Interviewer: The target is DNA-3-methyladenine glycosylase 1 from Microbulbifer, possibly a single domain of it: MRSFDDIEAPVIERFGSRKALDAELAKPKSKAVLRKVPDDRWLSEASRAVMQAGFNWTVVRKKWSRIEEIFHGFDLHHCAFMPDEGLEDVMKQDGMIRHWAKTKAIRDNATFFFELSRSHNGLGNYFASWEPTSYVENLRALQKGGSRLGGRTGQIFLRRMGVDSPIFSPDMVLALVREGVVLKSPSSKKDLTAVQEALTQWQSESKRSLNEISQILAYSVG

The starting binder is a nanobody, numbered sequentially rather than by an antibody scheme: QVQLVESGGGSVQAGGSLRLSCAASGYAIKRSAVAWFRQAPGKGDERVAVIFTRTGVANYADSVKGRFTISQDNAKNTVYLQMNSLKPEDTALYYCASGLDGGFDELYENWGQGTQVTVSS

The two are predicted to dock like this:
Amino acid sequence: MRSFDDIEAPVIERFGSRKALDAELAKPKSKAVLRKVPDDRWLSEASRAVMQAGFNWTVVRKKWSRIEEIFHGFDLHHCAFMPDEGLEDVMKQDGMIRHWAKTKAIRDNATFFFELSRSHNGLGNYFASWEPTSYVENLRALQKGGSRLGGRTGQIFLRRMGVDSPIFSPDMVLALVREGVVLKSPSSKKDLTAVQEALTQWQSESKRSLNEISQILAYSVG
Amino acid sequence: QVQLVESGGGSVQAGGSLRLSCAASGYAIKRSAVAWFRQAPGKGDERVAVIFTRTGVANYADSVKGRFTISQDNAKNTVYLQMNSLKPEDTALYYCASGLDGGFDELYENWGQGTQVTVSS
């Protein structure tokens, strides 16, 4: 794989300067900001990402205010202890997206988040504890403990909440393949370990967040 | 509250031109990426152009390169799509979107309702 300076150089040139490129890059929120985010906001955004996966994103967005009401503002305790009969009642509500497996995933993720919240004194503290050098370990734990938070869905959730995370978009995957990090979209432990090593090396070289590295990799292909 | 409102759609014969407008309210476009998407009948959404509004850098889908131009007017808080040499294949609902991260379609958080463009042969 090339140095990050070599990858970044043509992107910088396209934007006119490093300063101009930096102005167009989104950055993660600070740990202090993340710690203040209430538990219900983490569950709401995870649930929205699950509902949007493979579906019309605008439809989900337009319905989300109503879905917030149906799930009682995504109160973590309420959602975590909802029985199957409660989920069936949710499925009948006007404005709900009628997808059983995704609806169950909201409750299952609430149960998972409830446990994380108890053990970390809040989900904000849990997600603020993530470091770039252990990103893949944390991503795998999120994917194993959660429901339907695998692949890009989990990363979209993290990025929307302001957690420092890449997104394995088609363009980023093309960049990773170009650099010889992986042969295809990373999903196995072996592939994700190779990606973590590459991200750690590029972060060390550039001092950039994973957000910024991900964006620059995508821009380097498109 | 952020709103994006498209205008300038309509019917035109092949070879003609249209200019679409995306007027923003509730935030300043100079601090975001703004893109035009289109949805043709029987097809998924396609991002046709993006402008990185802090720098004015633009990217285009191959299907529209050389024919479409995206631009901004920060004073009017508006992004434009100039569409020249229109083809029947350009017939679609055109809508704009904005987000802080222009490299990933999934991170466009604000979406307009769309304006119809119909190109007849």

Where does it sit?

Designer: On a mostly helical surface. Its CDR2 loop meets target F15, A20, A23, E24 and Y219, while CDR3 reaches target W57, I156, I167, Q215 and several arginines, including R159 and R160. All structures and binding effects here are computed estimates that experiments would have to confirm.

Interviewer: With R54Q/D101N/G102H, is predicted binding tightened or loosened?

Designer: Binder R54 touches target A23 and E24, D101 forms a salt bridge with target R159, and G102 grazes target Y219. Loosened, by the look of the prediction. The binder shifts, N101 and H102 settle against target A26, and the salt bridge disappears. Lost charge or added bulk could be responsible. The starting design remains the incumbent, our best so far.

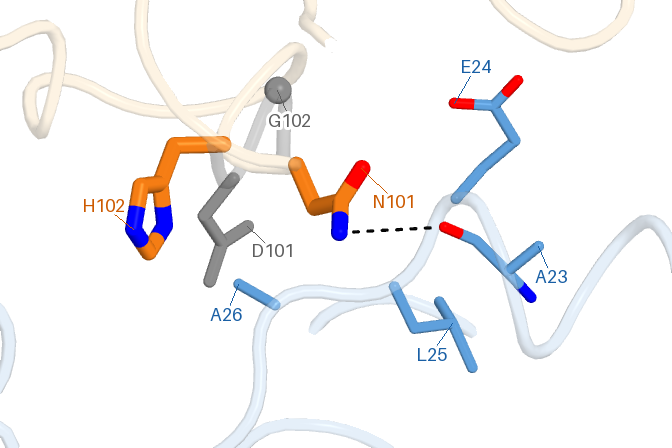
D101N and G102H near target A23, E24, L25 and A26, with the old binder laid onto the new pose, old side chains gray, new ones orange and target residues blue. The close-ups each come from a single predicted structure, whose polar contacts are dashed; the discussion ignores those that don't recur across predictions.

Interviewer: Is G56H/G103S expected to strengthen binding?

Designer: Binder G56 has no stable contact, and G103 only brushes target Y219. Yes, the prediction is stronger binding, and this variant becomes the incumbent. S103 rests against target Q215 and Y219, its backbone hydrogen-bonding to the tyrosine, while H56 finds no partner. That suggests serine fills a small gap, though neither substitution is tested alone.

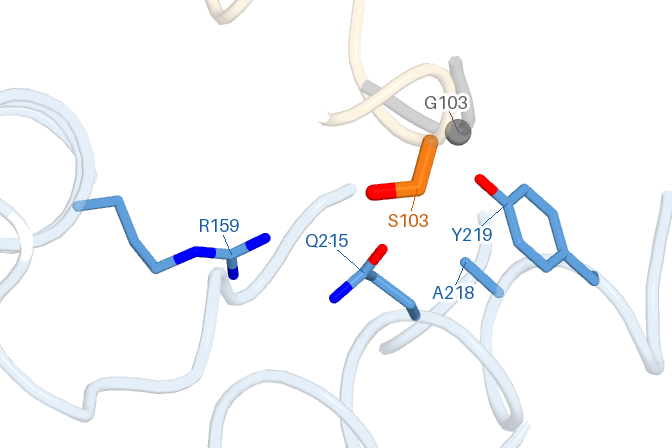
G103S beside target R159, Q215, A218 and Y219.

Interviewer: Is F52Y/S103D an upgrade?

Designer: Binder F52 lies against target F15, E24 and Y219, and S103 against target Q215 and Y219. No, a large predicted downgrade. No reliable pose emerges, so there are no new contacts to read. Burying an extra hydroxyl or a charge may be costly, but I cannot separate the two.

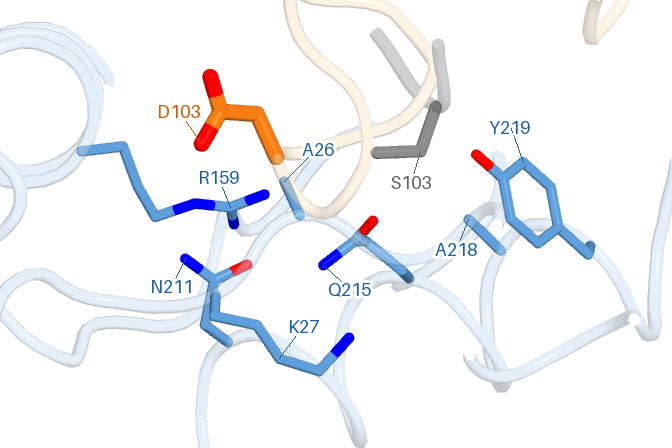
S103D laid onto the earlier design's pose, near target R159, Q215 and Y219.

Interviewer: Is the I29L variant predicted to bind more tightly than the incumbent?

Designer: Binder I29, in CDR1, makes no lasting target contact. No, about as tightly, by the prediction. Leucine makes none either, which probably explains it. A hydrogen bond appears between binder Q113 and target K62 without evident benefit, and I29 stays.

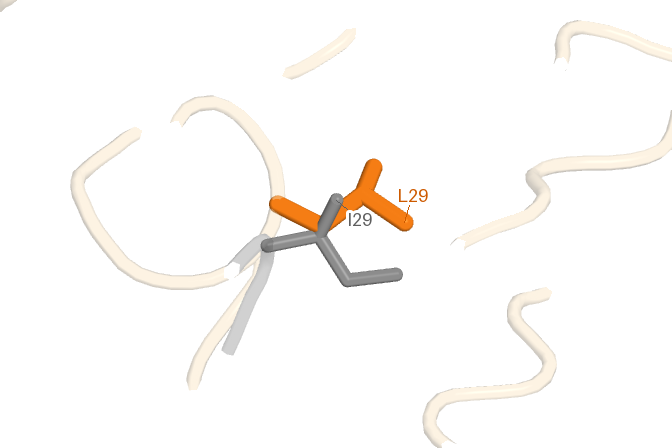
I29L, with no target residue close enough to draw.

Interviewer: Sort T55I/S103H into one of three predicted bins: stronger binder, weaker binder or no change.

Designer: Binder T55 touches target F15 and A20 and hydrogen-bonds to target E24 through both side chain and backbone. S103 sits against target Q215 and Y219. A much weaker binder, as computed, with no dependable pose. Isoleucine lacks threonine's hydroxyl and histidine needs more room than serine, so either could be the trouble.

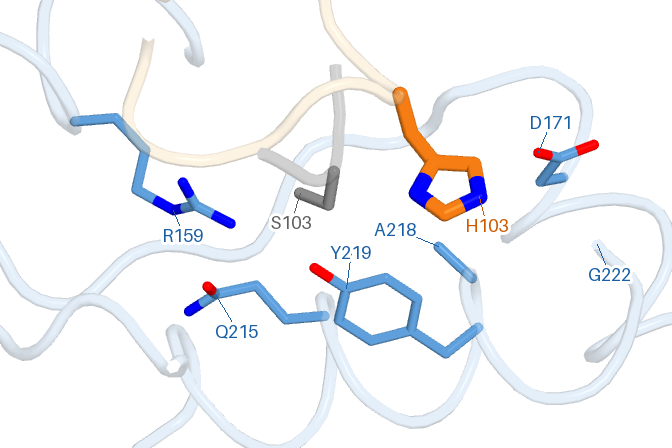
S103H with target R159, D171, Q215 and Y219.

Interviewer: What is your best estimate: is R54N expected to strengthen, weaken or preserve binding?

Designer: Binder R54 lies along target A23 and E24 and hydrogen-bonds to the A23 backbone. Preserves it, by this computed estimate. Asparagine loses A23 but keeps the bond from its own backbone to target E24, so the long side chain seems dispensable. With nothing gained, R54 stays.

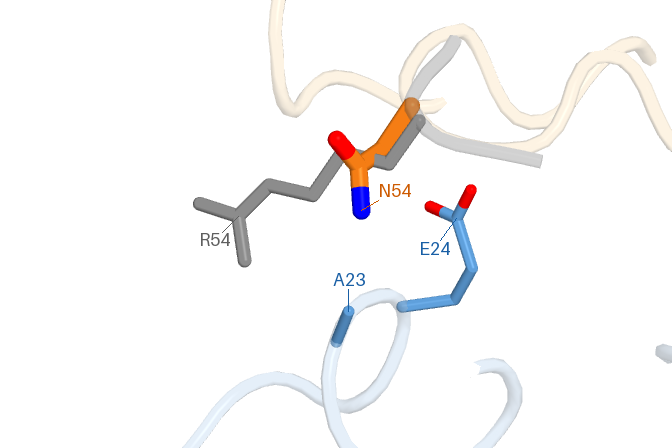
R54N beside target A23 and E24.

Interviewer: Does E106G tighten or loosen the modelled binding?

Designer: Binder E106 leans on target W57 and I156, and its backbone hydrogen-bonds to target R160. Loosens it, in the model. The binder repositions, leaving glycine skimming target S169, D171 and A218. New salt bridges form elsewhere, but binder D101 loses its own to target R159. Having no side chain here may cost packing and make the loop too flexible.

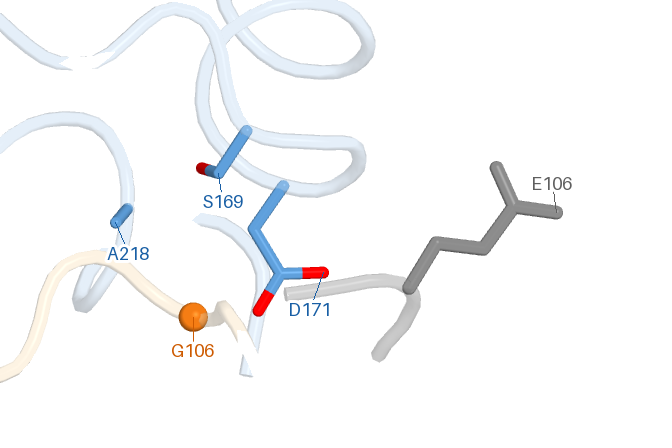
E106G near target S169, D171 and A218, with the old binder laid onto the new pose.

Interviewer: Is S103I/D105G expected to strengthen binding?

Designer: Binder S103 contacts target Q215 and Y219, and D105 contacts target W57. No, it is predicted to weaken it greatly. In an altered pose, I103 meets target I167, G105 has no stable partner, and binder F104 comes away from target I167 and S169. Branched bulk, a looser backbone or both may disturb the loop.

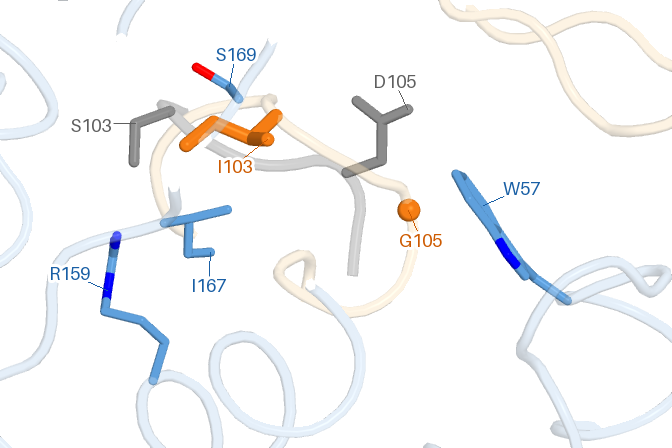
S103I/D105G near target W57, R159, I167 and S169, with the old binder laid onto the new pose.

Interviewer: Would L100M/L107F be an upgrade?

Designer: Binder L100 just reaches target E24 and A26, while L107 nestles against target R159 and I167. No, a steep downgrade in the prediction, and the binder cannot be placed with confidence. An aromatic ring may not fit where L107 does, though methionine could contribute.

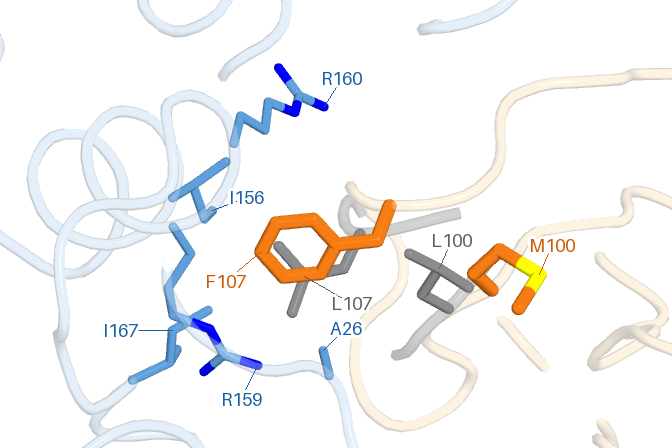
L100M/L107F with target A26, I156, R159, R160 and I167.

Interviewer: Is F104G/L107W expected to bind more tightly than the incumbent?

Designer: Binder F104 spreads across target R152, I156, I167, S169 and P170, and L107 shares target I167. No, far less tightly, as modelled, and its placement is uncertain. Removing one ring plausibly strips away hydrophobic packing, while adding a larger one nearby may crowd the same patch.

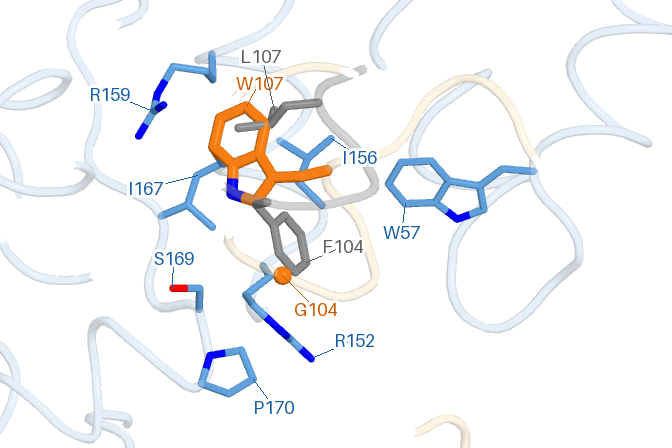
F104G/L107W with target W57, R152, I156, R159 and I167.

Interviewer: Which bin for N59W/D101E: predicted stronger, weaker or no change?

Designer: Binder N59 hydrogen-bonds to target R14 and the backbone of target G222. D101 touches target A26 and Q215 and pairs with target R159. No change is predicted, so the incumbent stands. Tryptophan trades hydrogen bonds for packing against target R14, F15 and Y219, and glutamate keeps the salt bridge. Both may be tolerated, or their effects may cancel.

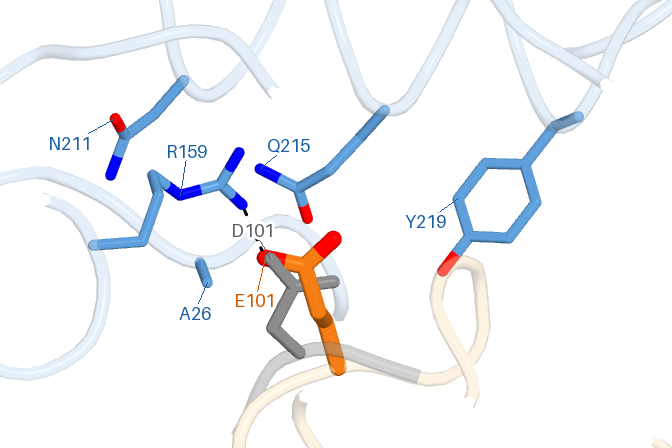
D101E near target A26, R159 and Q215.

Interviewer: Would you predict that G102H alone strengthens, weakens or preserves binding?

Designer: Binder G102 makes only glancing contact with target Y219. Weakens it, by this prediction. Histidine hydrogen-bonds to the backbone of target E24, but binder D101 loses target Q215 and binder S103 loses target Y219. The ring seems to gain its bond at its neighbours' expense.

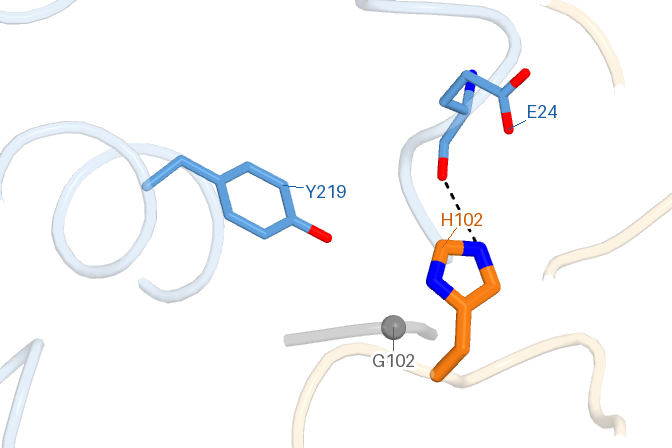
G102H with target E24 and Y219.

Interviewer: With N59D, is predicted binding tightened or loosened?

Designer: Binder N59 has those hydrogen bonds to target R14 and G222. Seemingly neither, as computed. Aspartate only grazes target R14, forming no salt bridge despite the opposite charges. The original bonds apparently add little, but N59 stays.

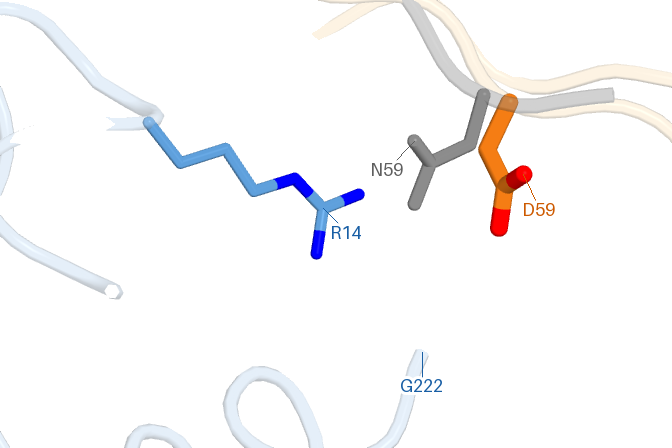
N59D beside target R14 and G222.

Interviewer: Is S32K/H56G/G102A expected to strengthen binding?

Designer: Binder S32 and H56 have no consistent contacts, and G102 brushes target Y219. Yes, likely, according to the prediction, and this becomes the incumbent. K32 and the restored G56 find no stable partners, and A102 still only brushes the tyrosine, so contacts do not explain the gain. Alanine might steady the loop without histidine's bulk, but no single substitution can take the credit.

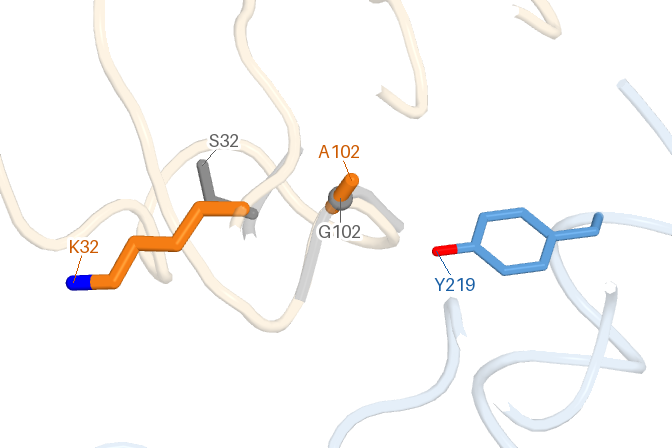
G102A and S32K, shown with target Y219.

Interviewer: Is E106A an upgrade?

Designer: Binder E106 still touches target W57 and I156, with a backbone hydrogen bond to target R160. Yes, a predicted upgrade, and it is carried forward. Alanine keeps all those contacts, so the carboxylate appears unnecessary despite the nearby arginines. A methyl group may supply the packing and backbone restraint that glycine lacks, without the cost of partly burying a charge.

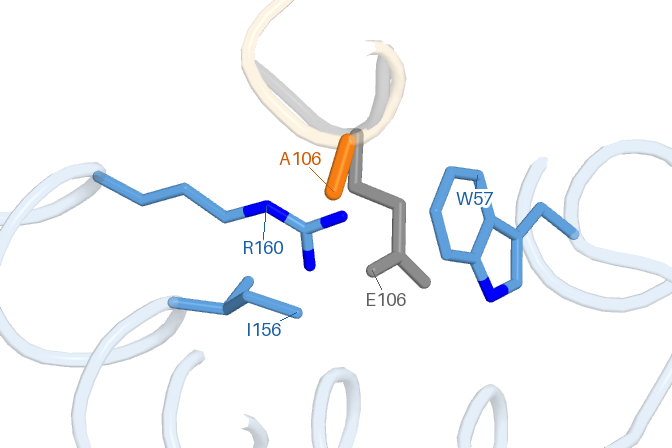
E106A with target W57, I156 and R160.

Interviewer: Is the L100N variant predicted to bind more tightly than this incumbent?

Designer: Binder L100 lightly touches target E24 and A26. No, it is expected to bind about as tightly. Asparagine makes the same marginal contacts, suggesting this side chain contributes little to the interface. L100 stays.

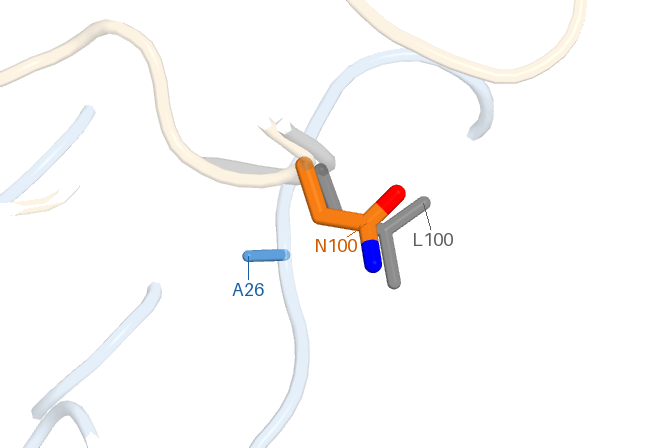
L100N near target A26.

Interviewer: Which design comes out best overall?

Designer: The one carrying S32K/G102A/G103S/E106A, which has a confidently modelled interface and is predicted to bind far better than the start: QVQLVESGGGSVQAGGSLRLSCAASGYAIKRKAVAWFRQAPGKGDERVAVIFTRTGVANYADSVKGRFTISQDNAKNTVYLQMNSLKPEDTALYYCASGLDASFDALYENWGQGTQVTVSS

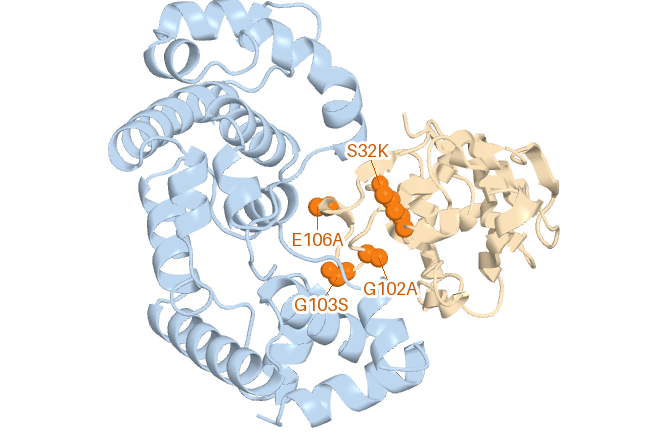
The whole final complex, target pale blue and binder pale orange, with side chains that differ from the start as orange spheres.

Interviewer: What does this target want from a binder?

Designer: The predictions favor keeping two contact regions. In CDR2, binder F52 and V57 offer hydrophobic surface to target F15, while the hydroxyl of binder T55 and the backbone at 54 and 55 hold target E24. In CDR3, binder F104's ring and L107's aliphatic side chain cover the patch around target I167, and an acid at 101 pairs with target R159. Binder D105 and framework W111 rest against target W57 and R61, respectively.

Between those anchors, the predictions favor small side chains: alanine at 102, serine at 103 and alanine at 106, though only the last gain is isolated. Binder positions 29, 59 and 100 and the side chain at 54 look tolerant. The clearest things to avoid are histidine at 102 and glycine at 106. Combined substitutions also argue, less directly, against bulk or charge at 103, aromatic rings at 107 and removing the ring at 104.